Student: What is the target, and where does the antibody sit on it?

Tutor: It is an archaeal DUF424 domain-containing protein. The site spans strands with exposed hydrophobic side chains, bordered by short helices and loops. Every structure and binding outcome here is computed, not measured.

Student: These are the sequences, numbered sequentially along each chain.

Target: MHGLRRQVPHKNMIFSKTHKSGNELLLSACDSSLIGSKLTNGEGGVIEVSENFYGNTETTPEQLLILIRSATIVNLLGQETIKAAAENKICTPENIITIQGVPHAQIFRIF

Starting antibody Fv: VH: EVQLQQSGPELVKPGASVKVSCKASGYTSTFYNIYWVKQNHGESLEWIAYINSPDGFSFYNQKFQGKATVTLDKSSSTAFMHLNSLTSEDSAVYYCARFDFGLLFWGQGTLVTVSA VL: QAVVTQESALTTSPGETVTLTCRSSTGAITTENEGNWVQEKPDHLFSGLIGVANRRNPGVPARFSGSLTGDKAVLTITGAQTEDEAIYFCALEHKQRRVFGGGTKLTVL

Computed backbone of the complex, before any changes:
Amino acid sequence: MHGLRRQVPHKNMIFSKTHKSGNELLLSACDSSLIGSKLTNGEGGVIEVSENFYGNTETTPEQLLILIRSATIVNLLGQETIKAAAENKICTPENIITIQGVPHAQIFRIF
Amino acid sequence: EVQLQQSGPELVKPGASVKVSCKASGYTSTFYNIYWVKQNHGESLEWIAYINSPDGFSFYNQKFQGKATVTLDKSSSTAFMHLNSLTSEDSAVYYCARFDFGLLFWGQGTLVTVSA
Amino acid sequence: QAVVTQESALTTSPGETVTLTCRSSTGAITTENEGNWVQEKPDHLFSGLIGVANRRNPGVPARFSGSLTGDKAVLTITGAQTEDEAIYFCALEHKQRRVFGGGTKLTVL
Repeated sequence: MHGLRRQVPHKNMIFSKTHKSGNELLLSACDSSLIGSKLTNGEGGVIEVSENFYGNTETTPEQLLILIRSATIVNLLGQETIKAAAENKICTPENIITIQGVPHAQIFRIF
Repeated sequence: EVQLQQSGPELVKPGASVKVSCKASGYTSTFYNIYWVKQNHGESLEWIAYINSPDGFSFYNQKFQGKATVTLDKSSSTAFMHLNSLTSEDSAVYYCARFDFGLLFWGQGTLVTVSA
Repeated sequence: QAVVTQESALTTSPGETVTLTCRSSTGAITTENEGNWVQEKPDHLFSGLIGVANRRNPGVPARFSGSLTGDKAVLTITGAQTEDEAIYFCALEHKQRRVFGGGTKLTVL
């Protein structure tokens, strides 16, 4: 049997996408396992974790930090994504909320 | 410069609902938050909720969960806040505020009066 | 919950420099959680003044400036004018919630 069985991912990867509007550059990044999910905050809010917003480009923690350096808005969702940012002091506990157990941060960076 | 125009004042009876609109004009980016704020009789300001334009995420003050619902129509650059089951405690001036590139821009306010 | 504290009232005179302060109950105000200064003039007219990174809103006079000093945010009006008589709110973000101070009523005599 020559079947190419899809490999089970070894771990969550980080997906990211860059969005541009005028002088603003938004970097969205999330754990790859979250794509397609709908998360609710118990307060009526819903995040649809869409590929259109978060992308499908595998991004290493090092690449993520490079992309963040030029971004004016940073939107991060997921444990691995937040860990990478927090370990490099991109976000702090004051930036982070939890939505259905998933950490989320938004950071506005103006240079 | 961003300018926000809110819908006009509302005078309603207890138990009614209102929908406040907030239309943005002038220079408008596609990456912004719309905050909704209540100004109480003592002139204090109370955050109600925000809605995020890029992903549509909304996040509420627990006090207003079930009371307020916020929505955004990107095509018309208009945000809405729906308040239900109104009581006299809901009588206030309500503001939308746009957070855009680190700056706040405010609407003129909408007076809601709930008269028993 | 986070509590944002401001002076309730200050009095100054035209031409004087006045400072308004803003403190957070959750800790120091830093570049990671700095907020906005907002002016309320009579009949509930709100305008943004100062935003992130000490940026002034369009049309705000250069006499208005923001800074972070010690653990607090500071609004400075250098050369106060009579039209600066207003209520000034500090608005901070804490865990993605917008939290307002009680406002400082500035009187210019």

What happens with heavy-chain F101G and light-chain E32F/H94I?

Tutor: This variant is predicted to bind better and becomes the baseline. Light-chain Glu32 only grazes the target, whereas Phe32 lies against target Lys89, Ile90 and Thr92, plausibly burying more surface. Heavy-chain Gly101 trades packing for a backbone hydrogen bond to target Glu24, while light-chain Ile94 gives up a hydrogen bond to target Glu94. The credit cannot be divided.

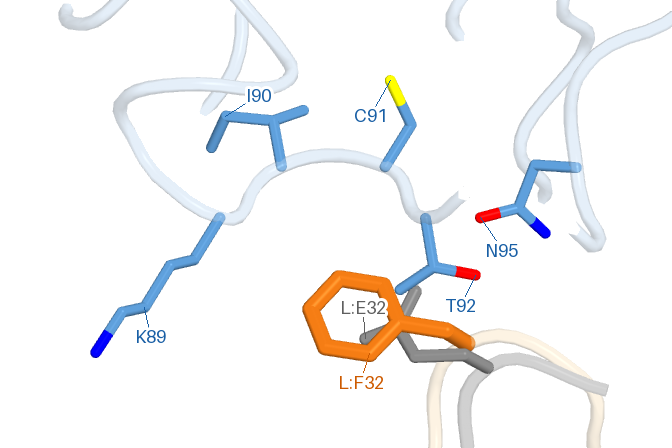
Light-chain E32F near target Lys89, Ile90 and Thr92, with the old side chain gray, the new orange and target residues blue. The close-ups each come from a single predicted structure, whose polar contacts are dashed; the discussion ignores those that don't recur across predictions.

Student: And heavy-chain D55N with light-chain F32E?

Tutor: The pair is predicted to diminish binding. Heavy-chain Asn55 stays against target Phe53 but lacks the aspartate's hydrogen bond to Asn75. Light-chain Glu32 offers a hydrogen bond to target Thr92 in place of the ring's packing. Either loss could matter.

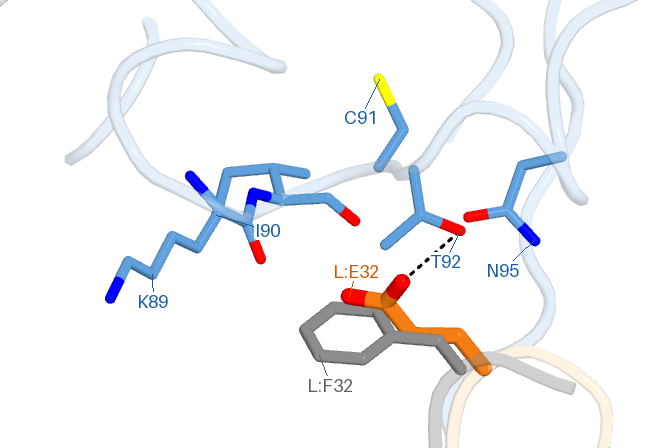
Light-chain F32E near target Ile90, Thr92 and Asn95.

Student: What about heavy-chain N52D/F99N with light-chain F32M?

Tutor: It is predicted to bind worse. Light-chain Met32 keeps much of the ring's packing, and heavy-chain Asn99 still meets target Phe108, though with a smaller, polar side chain. Heavy-chain Asp52, lacking the amide's donor group, loses the hydrogen bond to target Gln106, which may contribute.

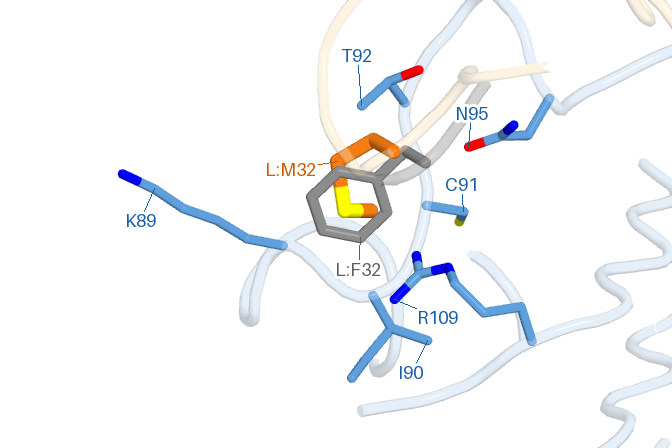
Light-chain F32M near target Ile90, Cys91 and Thr92.

Student: How does heavy-chain S58P with light-chain R55K/Q96D fare?

Tutor: It is predicted to bind far worse, with no reliable placement on the target. In the baseline, heavy-chain Ser58 hydrogen-bonds through its backbone to target Asn41, light-chain Arg55 meets target Ile110, and light-chain Gln96 contacts target Ile97 and His104. Proline restricts the backbone and aspartate is short and charged, so either might disrupt the fit.

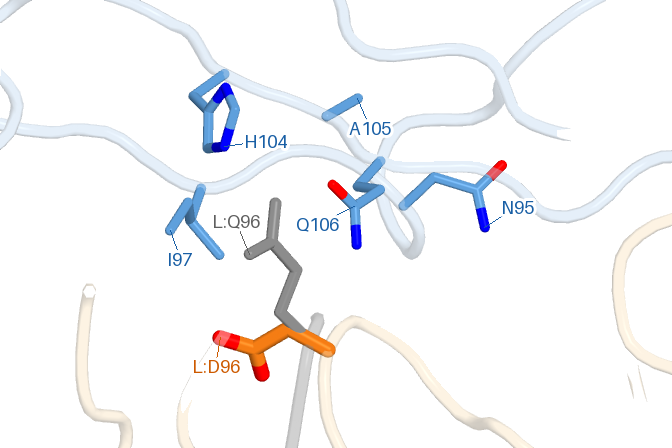
Light-chain Q96D near target Ile97 and His104.

Student: And heavy-chain F57K/S58P with light-chain F32L?

Tutor: These are predicted to diminish binding greatly, again leaving the pose uncertain. Heavy-chain Phe57 normally covers target Ile47, Ile97 and Ile99, a greasy patch that probably suits lysine poorly. Pro58 also recurs, making it a suspect, while light-chain Leu32 cannot be judged separately.

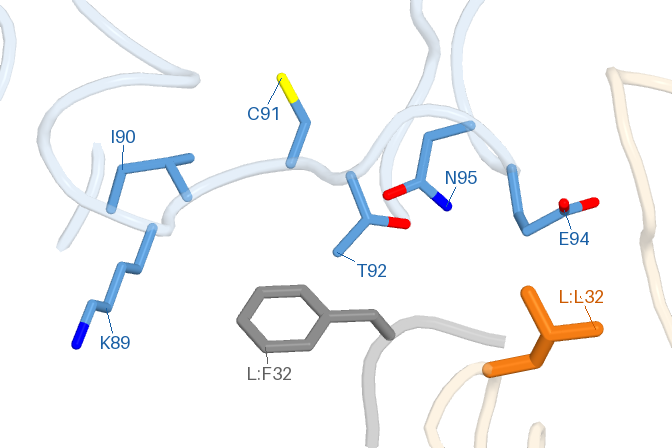
Light-chain F32L, overlaid on the baseline pose, near target Ile90 and Thr92.

Student: What of heavy-chain S29F/N52F with light-chain F32P?

Tutor: The variant is predicted to bind worse. The antibody shifts, and heavy-chain Thr30 loses its hydrogen bonds to target Ser21. Heavy-chain Phe29 finds no lasting partner, and Phe52 swaps a hydrogen bond to target Gln106 for packing around Phe53, Asn75 and Gln106. Light-chain Pro32 only skims the surface.

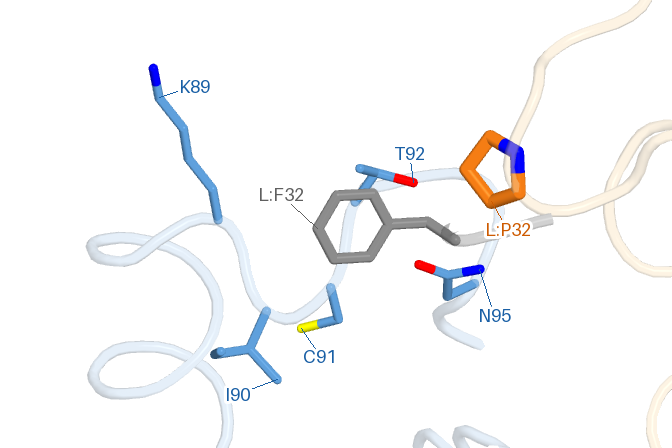
Light-chain F32P near target Thr92 and Asn95.

Student: How about heavy-chain D55F with light-chain F32V/Q96N?

Tutor: That is predicted to bind much worse. Heavy-chain Phe55 reaches target His19 but cannot hydrogen-bond to Asn75. Light-chain Val32 makes little contact, and the shorter Asn96 loses its hydrogen bond to the backbone of target His104. Heavy-chain Asn52 also releases target Gln106, so the cost may be spread across these polar links.

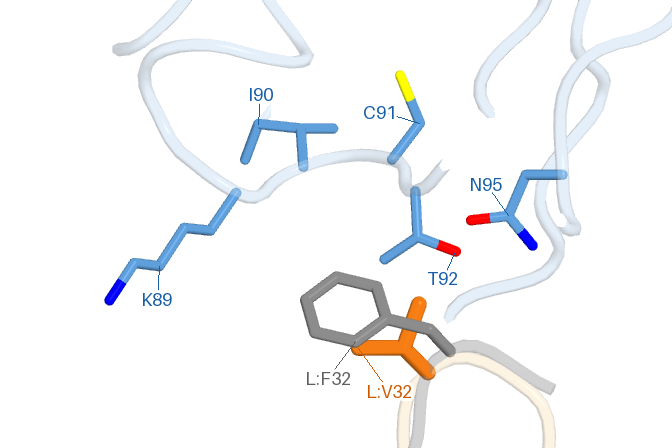
Light-chain F32V near target Ile90, Thr92 and Asn95.

Student: What does heavy-chain F57M/F59V/F99Y do?

Tutor: It is predicted to diminish binding sharply. Heavy-chain Met57 still covers target Ile47 and Ile99, and Tyr99 still meets target Phe108, but Val59 leaves target Ile97. Removing both CDR-H2 rings may fill this hydrophobic patch less snugly.

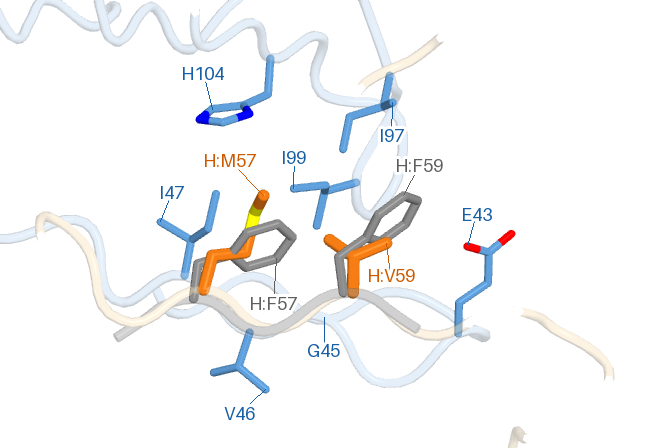
Heavy-chain F57M/F59V near target Ile47, Ile97 and Ile99.

Student: And heavy-chain N52Q/D55N?

Tutor: This pair is predicted to boost binding and becomes the baseline. The longer Gln52 keeps the hydrogen bond to target Gln106, while Asn55 stays on target Phe53 without bonding to Asn75. Heavy-chain Phe57 moves from target Ile97 and Ile99 toward Tyr54, and heavy-chain Phe59 gains target Ile47. The loop may simply sit better this way. D55N also appears in an earlier setback, so its value may depend on its companions.

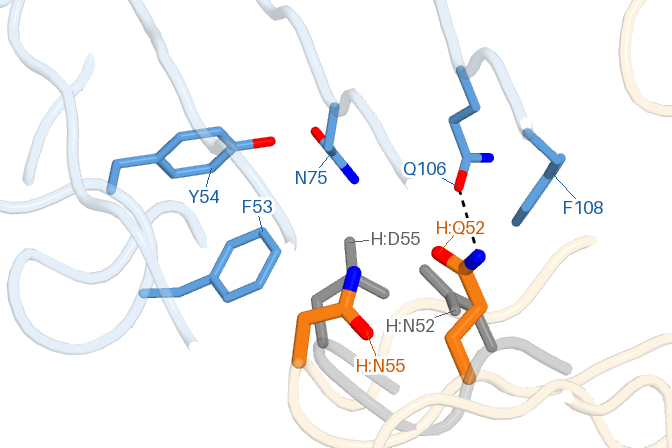
Heavy-chain N52Q/D55N near target Phe53, Asn75 and Gln106.

Student: What about heavy-chain N55V/F99P with light-chain F32P?

Tutor: It is predicted to bind far worse. Heavy-chain Val55 keeps contact with target Phe53, but neither proline holds onto the target. Heavy-chain position 99 leaves target Phe108, and light-chain position 32 leaves target Ile90, Thr92 and Asn95. Lost packing and stiffer loops could both contribute.

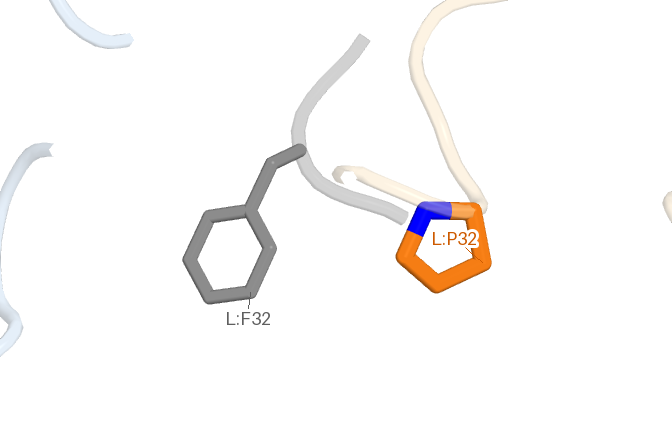
Light-chain F32P, with the old binder overlaid on the new pose and no target residue close enough to draw.

Student: And heavy-chain S29P/N33K with light-chain T26R?

Tutor: Binding is predicted to stay about the same, so the baseline stands. Light-chain Arg26 turns a hydrogen bond with target Glu94 into a salt bridge, while both heavy-chain positions remain marginal contacts. Heavy-chain Tyr60 and Gln65 lose contacts with target Glu43 and Gly42, respectively, perhaps offsetting any gain.

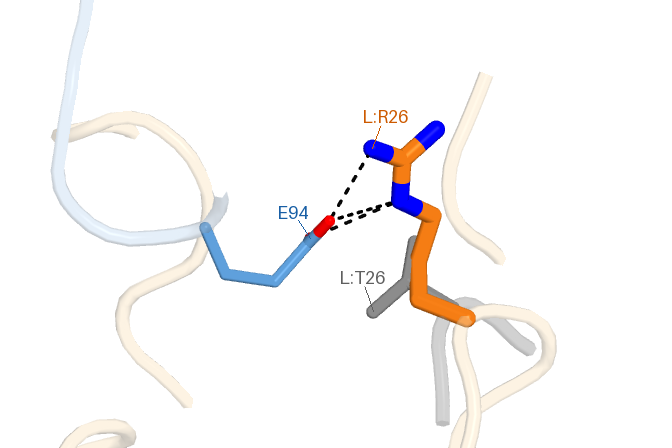
Light-chain T26R beside target Glu94.

Student: How does heavy-chain F31R/F59T with light-chain V52I do?

Tutor: It is predicted to diminish binding severely, and no dependable pose emerges. In the baseline, heavy-chain Phe31 nestles among target His19, Leu26 and Ile73, and heavy-chain Phe59 covers target Ile47 and Ile97. Polar replacements seem likelier culprits than the conservative light-chain substitution beside target Ile110.

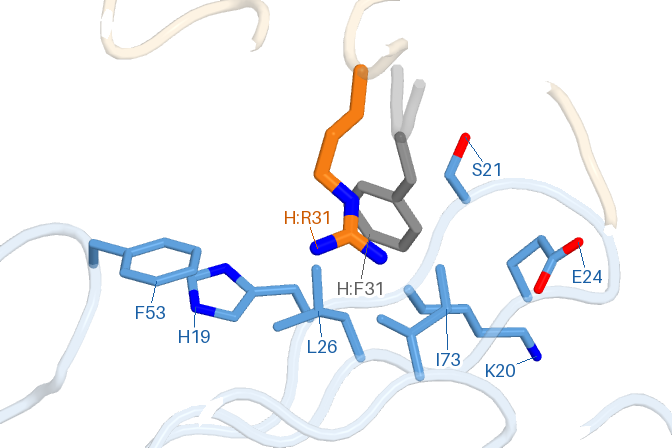
Heavy-chain F31R, overlaid on the baseline pose, near target His19, Leu26 and Ile73.

Student: What happens with heavy-chain S29F/Q52N?

Tutor: The variant is predicted to bind much worse. Asn52 still hydrogen-bonds to target Gln106, but Phe29 makes no stable contact. The antibody shifts, parting heavy-chain Thr30 from target Ser21 and heavy-chain Asn55 from target Phe53. The earlier S29F variant also shifts and loses those Thr30 bonds, suggesting that this bulky ring displaces CDR-H1.

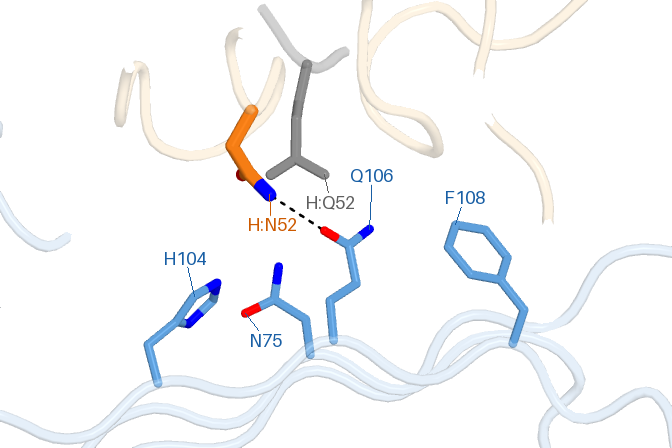
Heavy-chain Q52N near target Asn75 and Gln106.

Student: And heavy-chain G102P with light-chain F32E/I94Y?

Tutor: It is predicted to bind better and becomes the baseline. Heavy-chain Pro102 rests against target Ile110, which glycine only brushes, and may also stiffen CDR-H3. Light-chain Tyr94, like isoleucine, scarcely meets target Glu94. Light-chain Glu32 surrenders the ring's packing, so that ring is evidently dispensable here. Proline is a plausible contributor, but no variant isolates it.

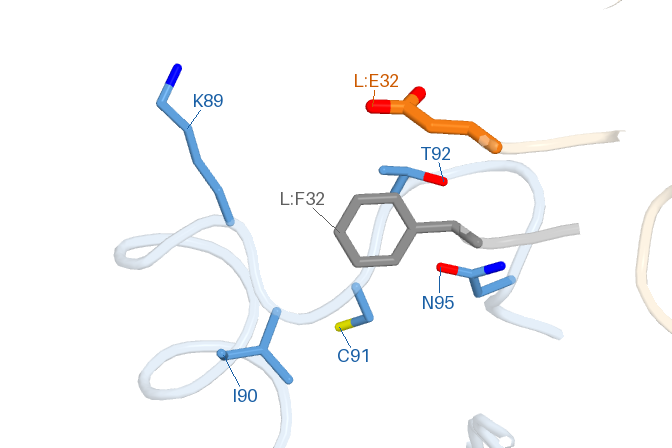
Light-chain F32E near target Ile90, Thr92 and Asn95.

Student: What about heavy-chain F31R/P54V/F57R?

Tutor: This is predicted to bind far worse, with no trustworthy docking arrangement. In the baseline, heavy-chain Phe31 covers target Leu26 and Ile73, Pro54 meets target Phe53, and Phe57 lies against target Ile47, Tyr54 and His104. Burying arginines on these largely nonpolar surfaces is probably costly.

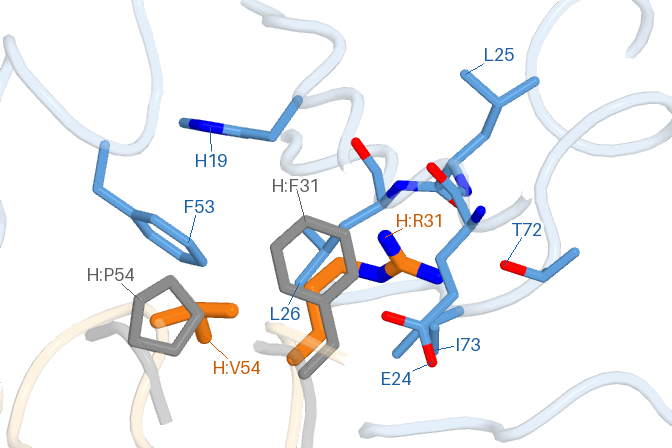
Heavy-chain F31R/P54V, overlaid on the baseline pose, near target Leu26, Phe53 and Ile73.

Student: And heavy-chain T30H/F57H/G101D?

Tutor: These substitutions are predicted to diminish binding greatly. His30 stays on target Ser21 but loses the backbone hydrogen bond to Glu24. His57 keeps target Ile47 and Tyr54 and bonds to the Glu48 backbone, yet leaves His104. Asp101, like glycine, hardly engages the target. A more polar ring at position 57 may suit its surroundings less, though the contacts do not fully explain so large a drop.

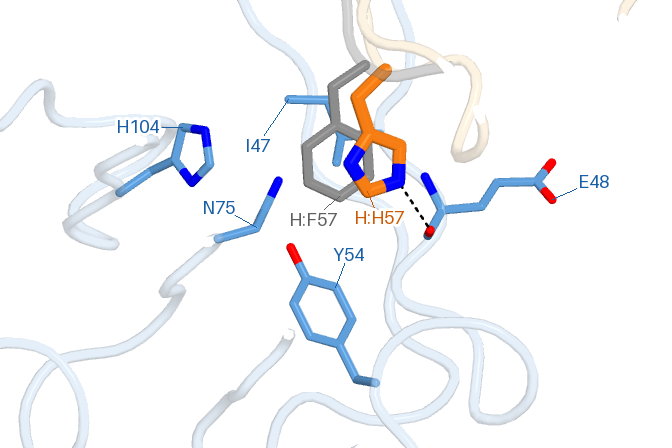
Heavy-chain F57H near target Ile47, Glu48 and Tyr54.

Student: Which design comes out best overall?

Tutor: The one carrying heavy-chain N52Q/D55N/F101G/G102P and light-chain H94Y, with light-chain Glu32 restored. It is predicted to bind far better than the start, and its modelled interface is confident.

Its sequence: VH: EVQLQQSGPELVKPGASVKVSCKASGYTSTFYNIYWVKQNHGESLEWIAYIQSPNGFSFYNQKFQGKATVTLDKSSSTAFMHLNSLTSEDSAVYYCARFDGPLLFWGQGTLVTVSA VL: QAVVTQESALTTSPGETVTLTCRSSTGAITTENEGNWVQEKPDHLFSGLIGVANRRNPGVPARFSGSLTGDKAVLTITGAQTEDEAIYFCALEYKQRRVFGGGTKLTVL

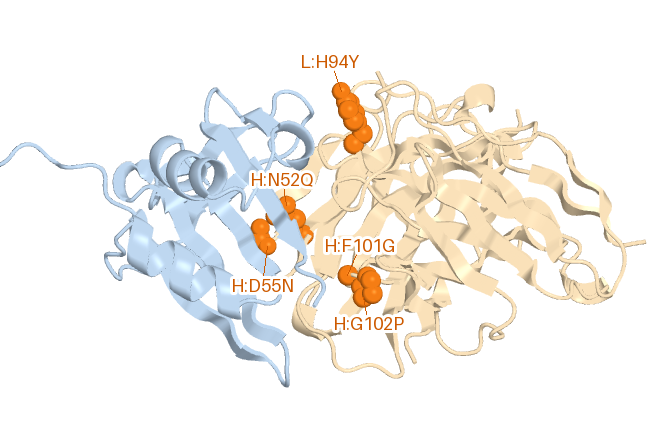
The final complex, with the target pale blue, the binder pale orange and side chains that differ from the start as orange spheres.

Student: So what does this target want from a binder?

Tutor: The predictions favor heavy-chain phenylalanines on its hydrophobic patches: Phe31 over target Leu26 and Ile73, Phe57 and Phe59 across target Ile47, Tyr54, Ile97 and Ile99, and Phe99 on target Phe108. Heavy-chain Pro54 and Pro102 add compact packing on target Phe53 and Ile110.

Around these, they favor neutral hydrogen-bonding residues: heavy-chain Thr30 at target Ser21, heavy-chain Gln52 at target Asn75 and His104, heavy-chain Ser58 at target Asn41, and light-chain Gln96 at the backbone of target Asn95 and His104. Light-chain position 32 can do without a ring.

They disfavor charge at heavy-chain positions 31 and 57, small side chains at 59, proline at 58 or 99, a bulky ring at 29, and shortening light-chain Gln96. Because the substitutions come in groups, each preference remains an inference.